# Fitting a nanobody to ribosomal protein L30e

Charged side chains are comfortable in water, and a binder that covers them has to replace the partners they lose. That was the problem posed by this site on the archaeal 50S ribosomal protein L30e, where acidic and basic residues mingle with small hydrophobic patches across helices and strands.

The target: MDISVKIKKAETNGNLIIGLNSVMVAVRQGNLSDVILSSNCPGNIRDDVTYTAKLSKVPVADFDGDSSDLGEICRKPFNISVLGLSEKKA

The starting nanobody: QVQLQESGGGLVQAGGSLRLSCAVSGSIAGINSMDWYRQAPGKQRELVASLTSSGRAYYADSVKGRFTITRDNAKNTVYLQMNSLKPEDTAVYYCHADRARKSLDEPPIEYWGQGTQVTVSS

Modelled complex:
Amino acid sequence: MDISVKIKKAETNGNLIIGLNSVMVAVRQGNLSDVILSSNCPGNIRDDVTYTAKLSKVPVADFDGDSSDLGEICRKPFNISVLGLSEKKA
Amino acid sequence: QVQLQESGGGLVQAGGSLRLSCAVSGSIAGINSMDWYRQAPGKQRELVASLTSSGRAYYADSVKGRFTITRDNAKNTVYLQMNSLKPEDTAVYYCHADRARKSLDEPPIEYWGQGTQVTVSS
């Protein structure tokens, strides 16, 4: 299943966690099934997120699109560099 | 495909030092980080140090200030310098690398070395 399709399903189900701070909290709590990064995610942010996800054993995927593309798929009027998918509504 | 081979383990007295090496063969393109894990008998494998592709290093609290992870790109080798060793550092040390996946239907691709034993005597 394409990443875009899974994001749209998560959006419909209220299972998106959006933005660096919210995703990092959710990673540490173990409430995420996946972390998704835009192609242009700043390197320092990518490094911090990847390390934190590794500690919590949350897999990370690269989205084949930039933060503008990721924002559009999430139906938000802003760019998104860091996105989380949860199993429950946050 | 990536293959990892550790070396440099051995027996050392408390307070001593060792340098572990991880020789990397194959393409490192798309690797998120090179990592060192360790596993003591009867314990879970734990992340000790991580070196990202941009060169940032992260360490477990138990080893901060004592261990240093570095990379020599010309030799395609990652190192773990371990100073001020303690008996509780005794473990099998594993080199690890992973790639970020591009599909949520597939597991992340991970690579593990075979491990090298480090024993710190009191």

Residues are numbered sequentially along each chain, without an antibody numbering scheme. All structures and binding outcomes here were computed, and none was measured. Each round edited the best design so far, called the baseline.

## CDR3 and its neighboring loops

Round 1 made A100I/P108I in CDR3. A100 had only grazed the target's R46, V60 and D62, and P108 its P59. The swap was predicted to leave a much stronger binder, which became the baseline. I100 packed against the target's D62 and I108 against P59, which the binder's R101 stopped touching. The larger side chains probably filled loose space, though neither was tested alone.

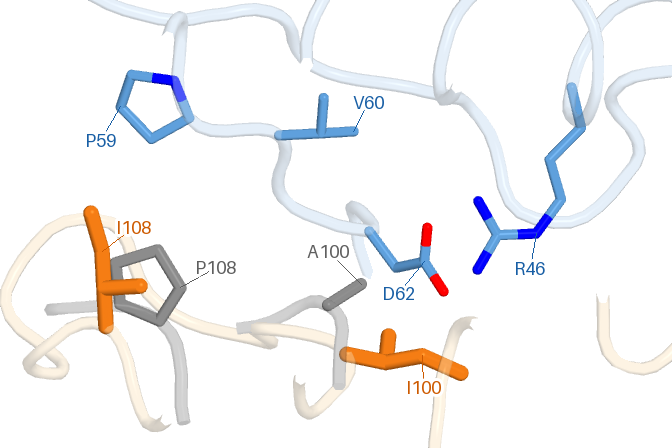
A100I/P108I near the target's R46, P59, V60 and D62, with old side chains gray, new ones orange and target residues blue. These views use one predicted model apiece and draw its polar contacts as dashes; the description keeps to bonds found in a majority of the models.

Round 2 tried A57G/K102Y. A57 had no lasting target contact, and K102 brushed the target's I3 and D62. What followed for predicted binding was severe impairment. Y102 packed on D62, and the backbone of the binder's Y59 gained a hydrogen bond to the target's Y51, so the contacts did not explain the loss. Glycine may have loosened CDR2, or removing a positive charge near D62 may have hurt.

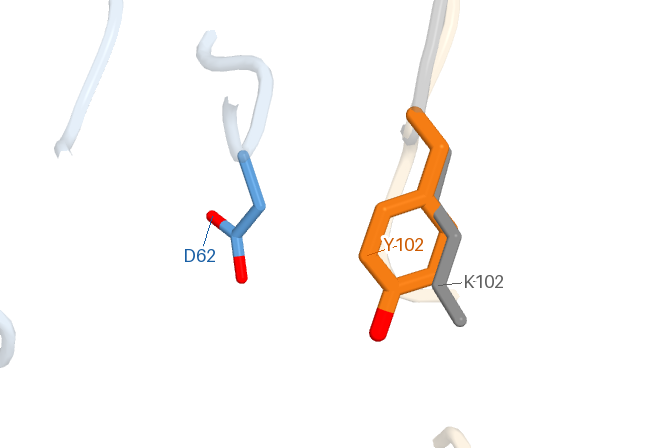
K102Y beside the target's D62.

Round 3 combined N32Y/I100A. In this baseline, N32 lay loosely against the target's R46, T50 and K54, while I100 packed on its D62. With both edits in place, the binder fell far short of the baseline in the prediction. Y32 packed on T50 and the binder's R101 gained contacts, but A100 lost the D62 packing and L104 lost the target's I36. This fitted a useful role for I100, although the tyrosine could also have been responsible.

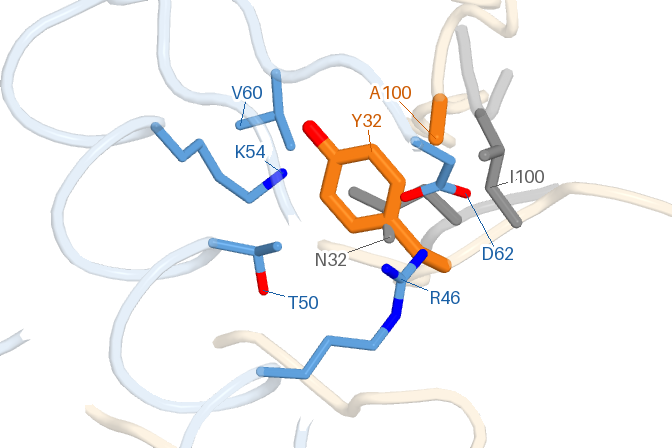
N32Y/I100A with the target's R46, T50, K54, V60 and D62.

## CDR2 and the long helix

Round 4 introduced Y58Q/D98N. Y58 had packed on the target's D47, D48 and Y51 and hydrogen-bonded to both the side chain and backbone of D48. D98 had formed a salt bridge with the target's K54. The modeled complex suggested much looser binding. Q58 kept one D48 hydrogen bond and the Y51 packing, while N98 hardly reached K54. Losing the broad ring, the charge pair or both was the likely cost.

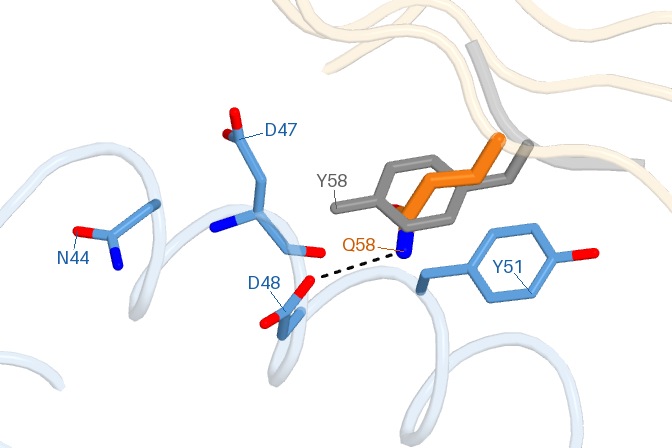
Y58Q among the target's N44, D47, D48 and Y51.

Round 5 made S50A/S103D. S50 had rested on the target's Y51, and S103 had skimmed its M1 and I3. These swaps left a much weaker predicted binder. Both new residues kept those contacts, and the binder's Y58 added a hydrogen bond to the backbone of the target's D47, so the interface offered no clear explanation.

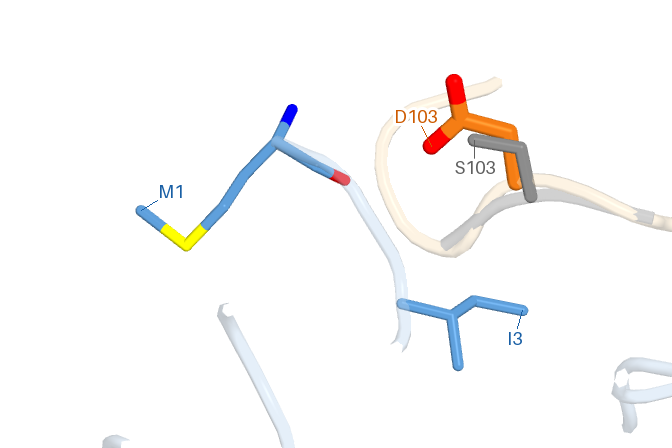
S103D near the target's M1 and I3.

Round 6 replaced two arginines with R56N/R101N. R56 had packed on the target's D47. R101 had formed a salt bridge with the target's D34, packed on V60 and A61, and shared a backbone hydrogen bond with D62. The computed effect was a steep loss of binding, and no reliable complex emerged. Asparagine lacks arginine's reach and charge, both of which plausibly mattered beside these aspartates.

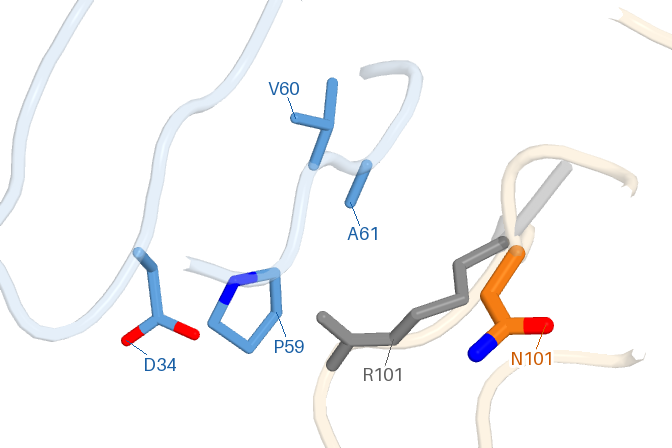
R101N with the target's D34, P59, V60 and A61.

Round 7 tried T52S/S53R. T52 had packed on and hydrogen-bonded to the target's D47, while S53 had no consistent partner. This variant outperformed the baseline in the prediction and replaced it. S52 kept both D47 interactions, and R53 formed a salt bridge with the target's D62 while packing on its R46. The binder's S54 also gained a hydrogen bond to R46, and its Y59 backbone one to the target's Y51. Two arginines side by side can repel, but the neighboring aspartate probably offset that.

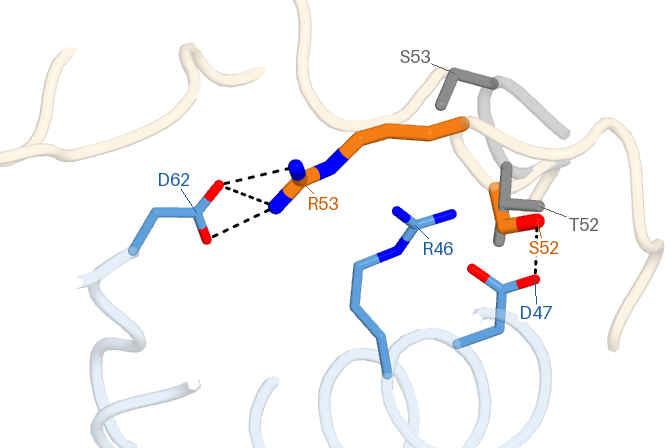
T52S/S53R beside the target's R46, D47 and D62.

Round 8 made D35N/S50N. The binder's D35 had packed on the target's K54 and formed a salt bridge with it, and S50 had sat against the target's Y51. The model suggested essentially unchanged binding, and the baseline stayed. Both asparagines kept the packing, but the salt bridge went, as did the hydrogen bond from the binder's S33 to K54. The remaining acid, the binder's D98, may have been enough for that lysine, or N50 may have compensated.

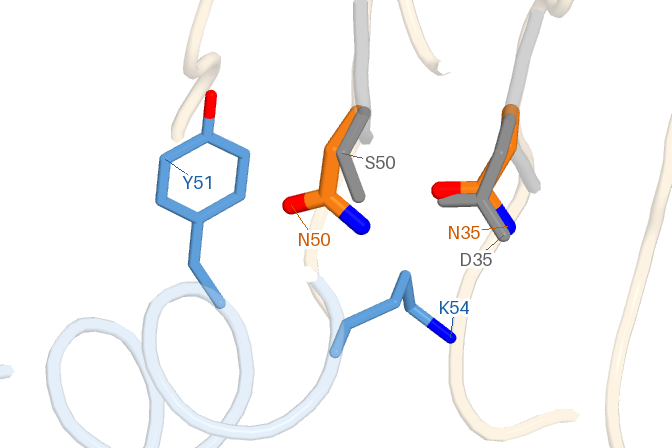
D35N/S50N with the target's Y51 and K54.

Round 9 paired S50V/R53Y. S50 had touched the target's Y51, and R53 had spanned its R46 and D62. The result was a far weaker predicted binder with no dependable docking arrangement. Tyrosine could not supply the salt bridge to D62. Position 50 may also have preferred a polar residue, since asparagine had been tolerated while alanine and valine both appeared in weaker designs.

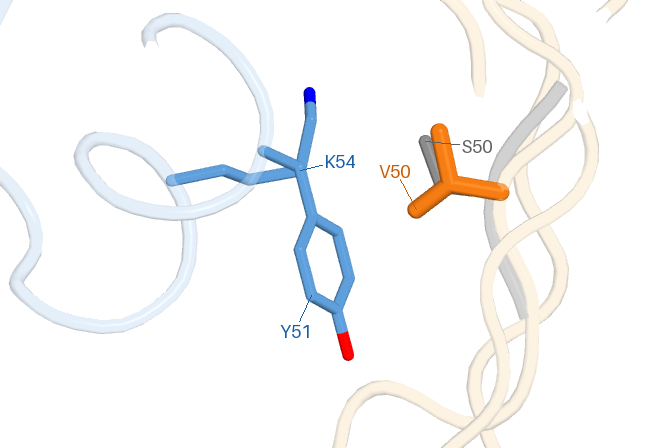
S50V near the target's Y51 and K54.

## Around the target's lysines and N-terminus

Round 10 introduced S33E/K102Y. S33 had hydrogen-bonded to the target's K54, and K102 had lightly touched its I3 and D62. Predicted binding was heavily impaired, and the model could not place the binder with confidence. Glutamate might seem a natural partner for K54, but it may have crowded the binder's acidic D35 and D98. K102Y had already featured in one large loss, so it was equally suspect.

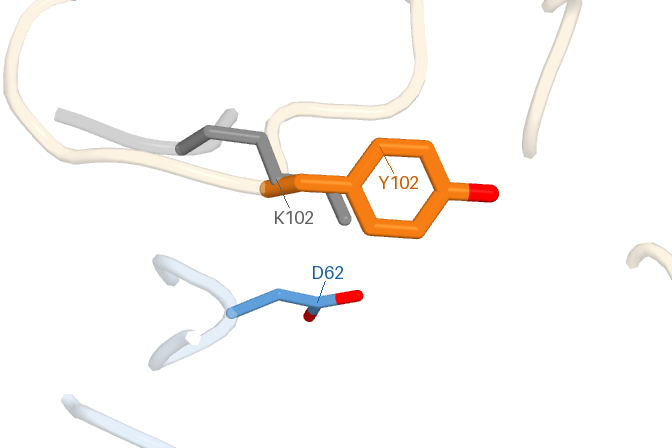
K102Y near the target's D62, with the variant laid onto the baseline's pose.

Round 11 made L104I/D105W. L104 had nestled among the target's I3, K6, D34 and I36. D105 had formed a salt bridge with K6, packed on the target's M1 and hydrogen-bonded to its backbone. In the prediction this variant matched the baseline, which was retained. I104 kept leucine's contacts and added the target's A61, while W105 packed on M1 and K6 without the polar bonds. The binder's I100 lost its packing on the target's D62. New nonpolar contact may have roughly balanced these losses.

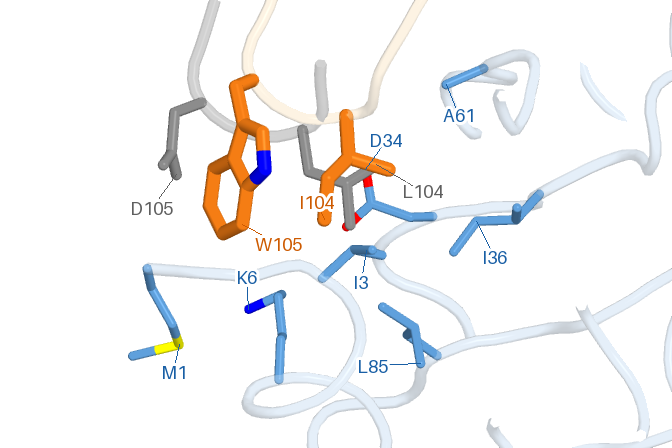
L104I/D105W among the target's M1, I3, K6, D34, I36, A61 and L85.

Round 12 tried R53Y/S103N. R53 had engaged the target's R46 and D62, and S103 had just reached its I3. The modeled complex pointed to much looser binding. Y53 found no stable partner and the binder's S54 lost its hydrogen bond to R46, while N103 remained marginal. That supported a role for R53, although both replacements of S103 had also come with large losses.

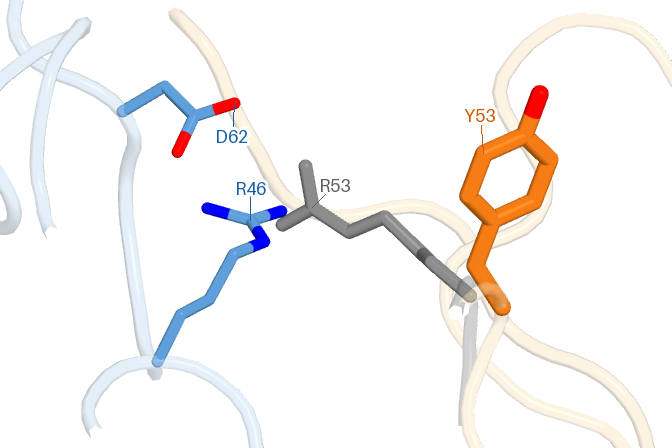
R53Y beside the target's R46 and D62.

Round 13 combined H96Q/L104K. H96 had grazed the target's K54, and L104 had filled the patch around its I3 and I36. The swap was predicted to leave a much weaker binder, and it gave no trustworthy complex. Unlike isoleucine, lysine would have brought a positive charge against hydrophobic side chains and the target's K6. That seemed the likelier problem, though H96Q was not tested separately.

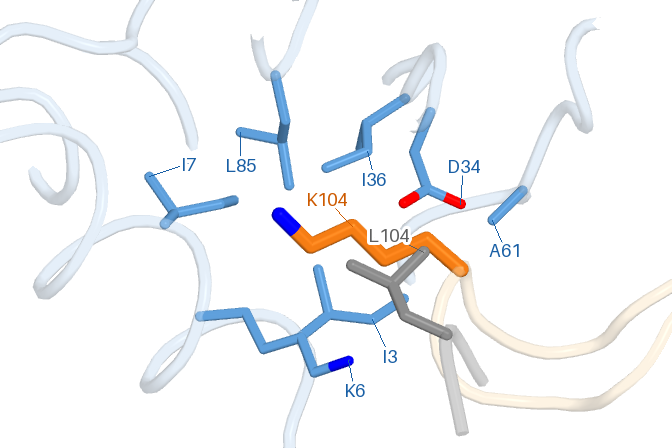
L104K laid onto the baseline's pose, with the target's I3, K6, I7, D34, I36, A61 and L85.

## Around the target's D47

Round 14 made S54R/Y59L. S54 had hydrogen-bonded to the target's R46 and D47, and the backbone of Y59 to its Y51. The computed consequence was a sharp drop in binding. R54 gained a salt bridge with D47 and contacts with the target's G43, but L59 scarcely touched Y51, and the binder's R53 lost both R46 and D62. The added arginine may have displaced its neighbor, gaining one salt bridge at the expense of a more useful one.

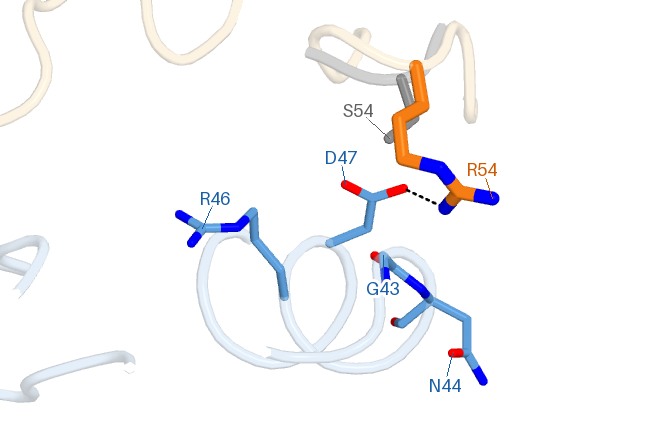
S54R with the target's G43, N44, R46 and D47.

Round 15 introduced S52N/D105V. S52 had hydrogen-bonded to the target's D47, and D105 had held its M1 and K6. With these edits, the binder trailed the baseline badly in the prediction and had no convincing pose. Asparagine may have been too large for position 52. Valine offered neither aspartate's polar bonds nor tryptophan's broad surface.

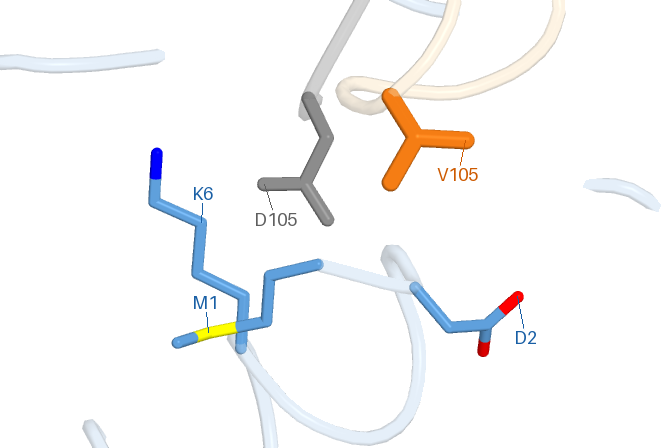
D105V near the target's M1, D2 and K6.

Round 16 tried I31S/S52T. I31 had no persistent target contact, and S52 had packed on and bonded to the target's D47. The model suggested greatly loosened binding. S31 stayed clear of the target and T52 preserved the D47 contacts, yet the binder's R53 lost the target's R46 and D62, and its S33 lost K54. Threonine's extra methyl may have shifted CDR2, or I31 may have been supporting the loops from within the nanobody.

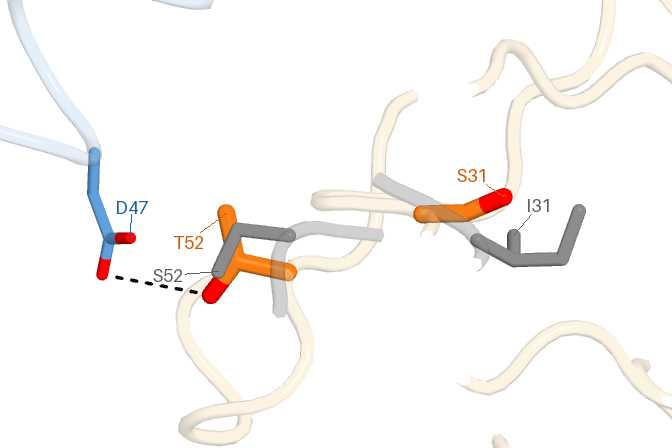
I31S/S52T with the target's D47.

Round 17 made Y58S/K102Q. Y58 had covered the target's D47, D48 and Y51, while K102 had lain at the edge of its I3 and D62. The swaps left a far weaker predicted binder whose placement was uncertain. Serine was presumably too small to replace the ring's packing, and this was also another loss involving K102.

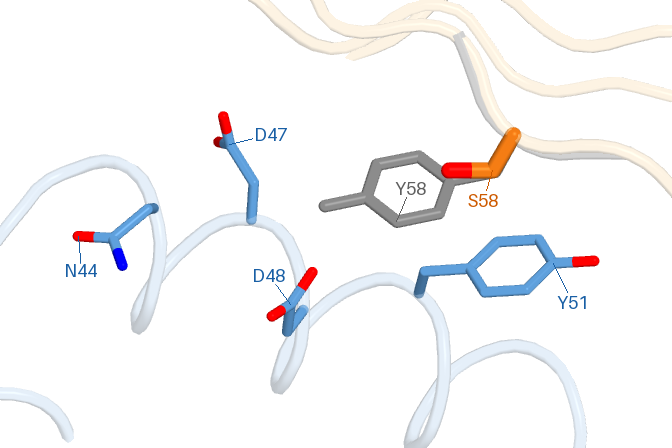
Y58S laid onto the baseline's pose, with the target's N44, D47, D48 and Y51.

## What this target wants

The best design came from round 7 and carried T52S/S53R/A100I/P108I. It was predicted to bind far better than the start, with moderate confidence in the modeled interface.

Its sequence: QVQLQESGGGLVQAGGSLRLSCAVSGSIAGINSMDWYRQAPGKQRELVASLSRSGRAYYADSVKGRFTITRDNAKNTVYLQMNSLKPEDTAVYYCHADRIRKSLDEPIIEYWGQGTQVTVSS

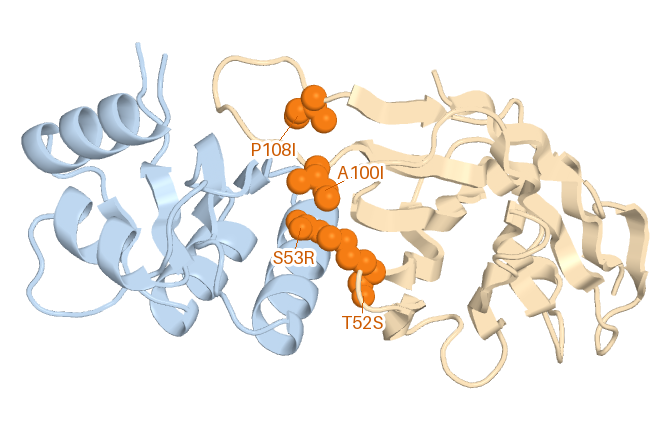
The final complex, with the target pale blue, the binder pale orange and side chains that differ from the start as orange spheres.

Because edits came in pairs, the preferences at single positions remain inferences. Along the target's long helix, the predictions favor an aromatic hydrogen-bond donor at binder position 58 for D48 and Y51, and small serines at 52 and 54 for D47. They also favor an arginine at 53 reaching the target's D62, and probably a polar residue at 50. The binder's L47 and R56 added packing on this helix, while D98 paired with the target's K54. The second acid there, the binder's D35, appeared more negotiable.

In CDR3, the predictions favor isoleucines at 100 and 108 against the target's D62 and P59, an arginine at 101 for its D34, and leucine or isoleucine at 104 for the patch around its I3 and I36. Position 105 accommodated either an acid or a broad aromatic beside the target's K6.

The predictions argue against shrinking the binder's Y58, removing its interface arginines, crowding positions 52 and 54, or putting a positive charge at 104. They also favor leaving K102 and S103 alone, since every variant that changed either fared much worse despite their slight contacts.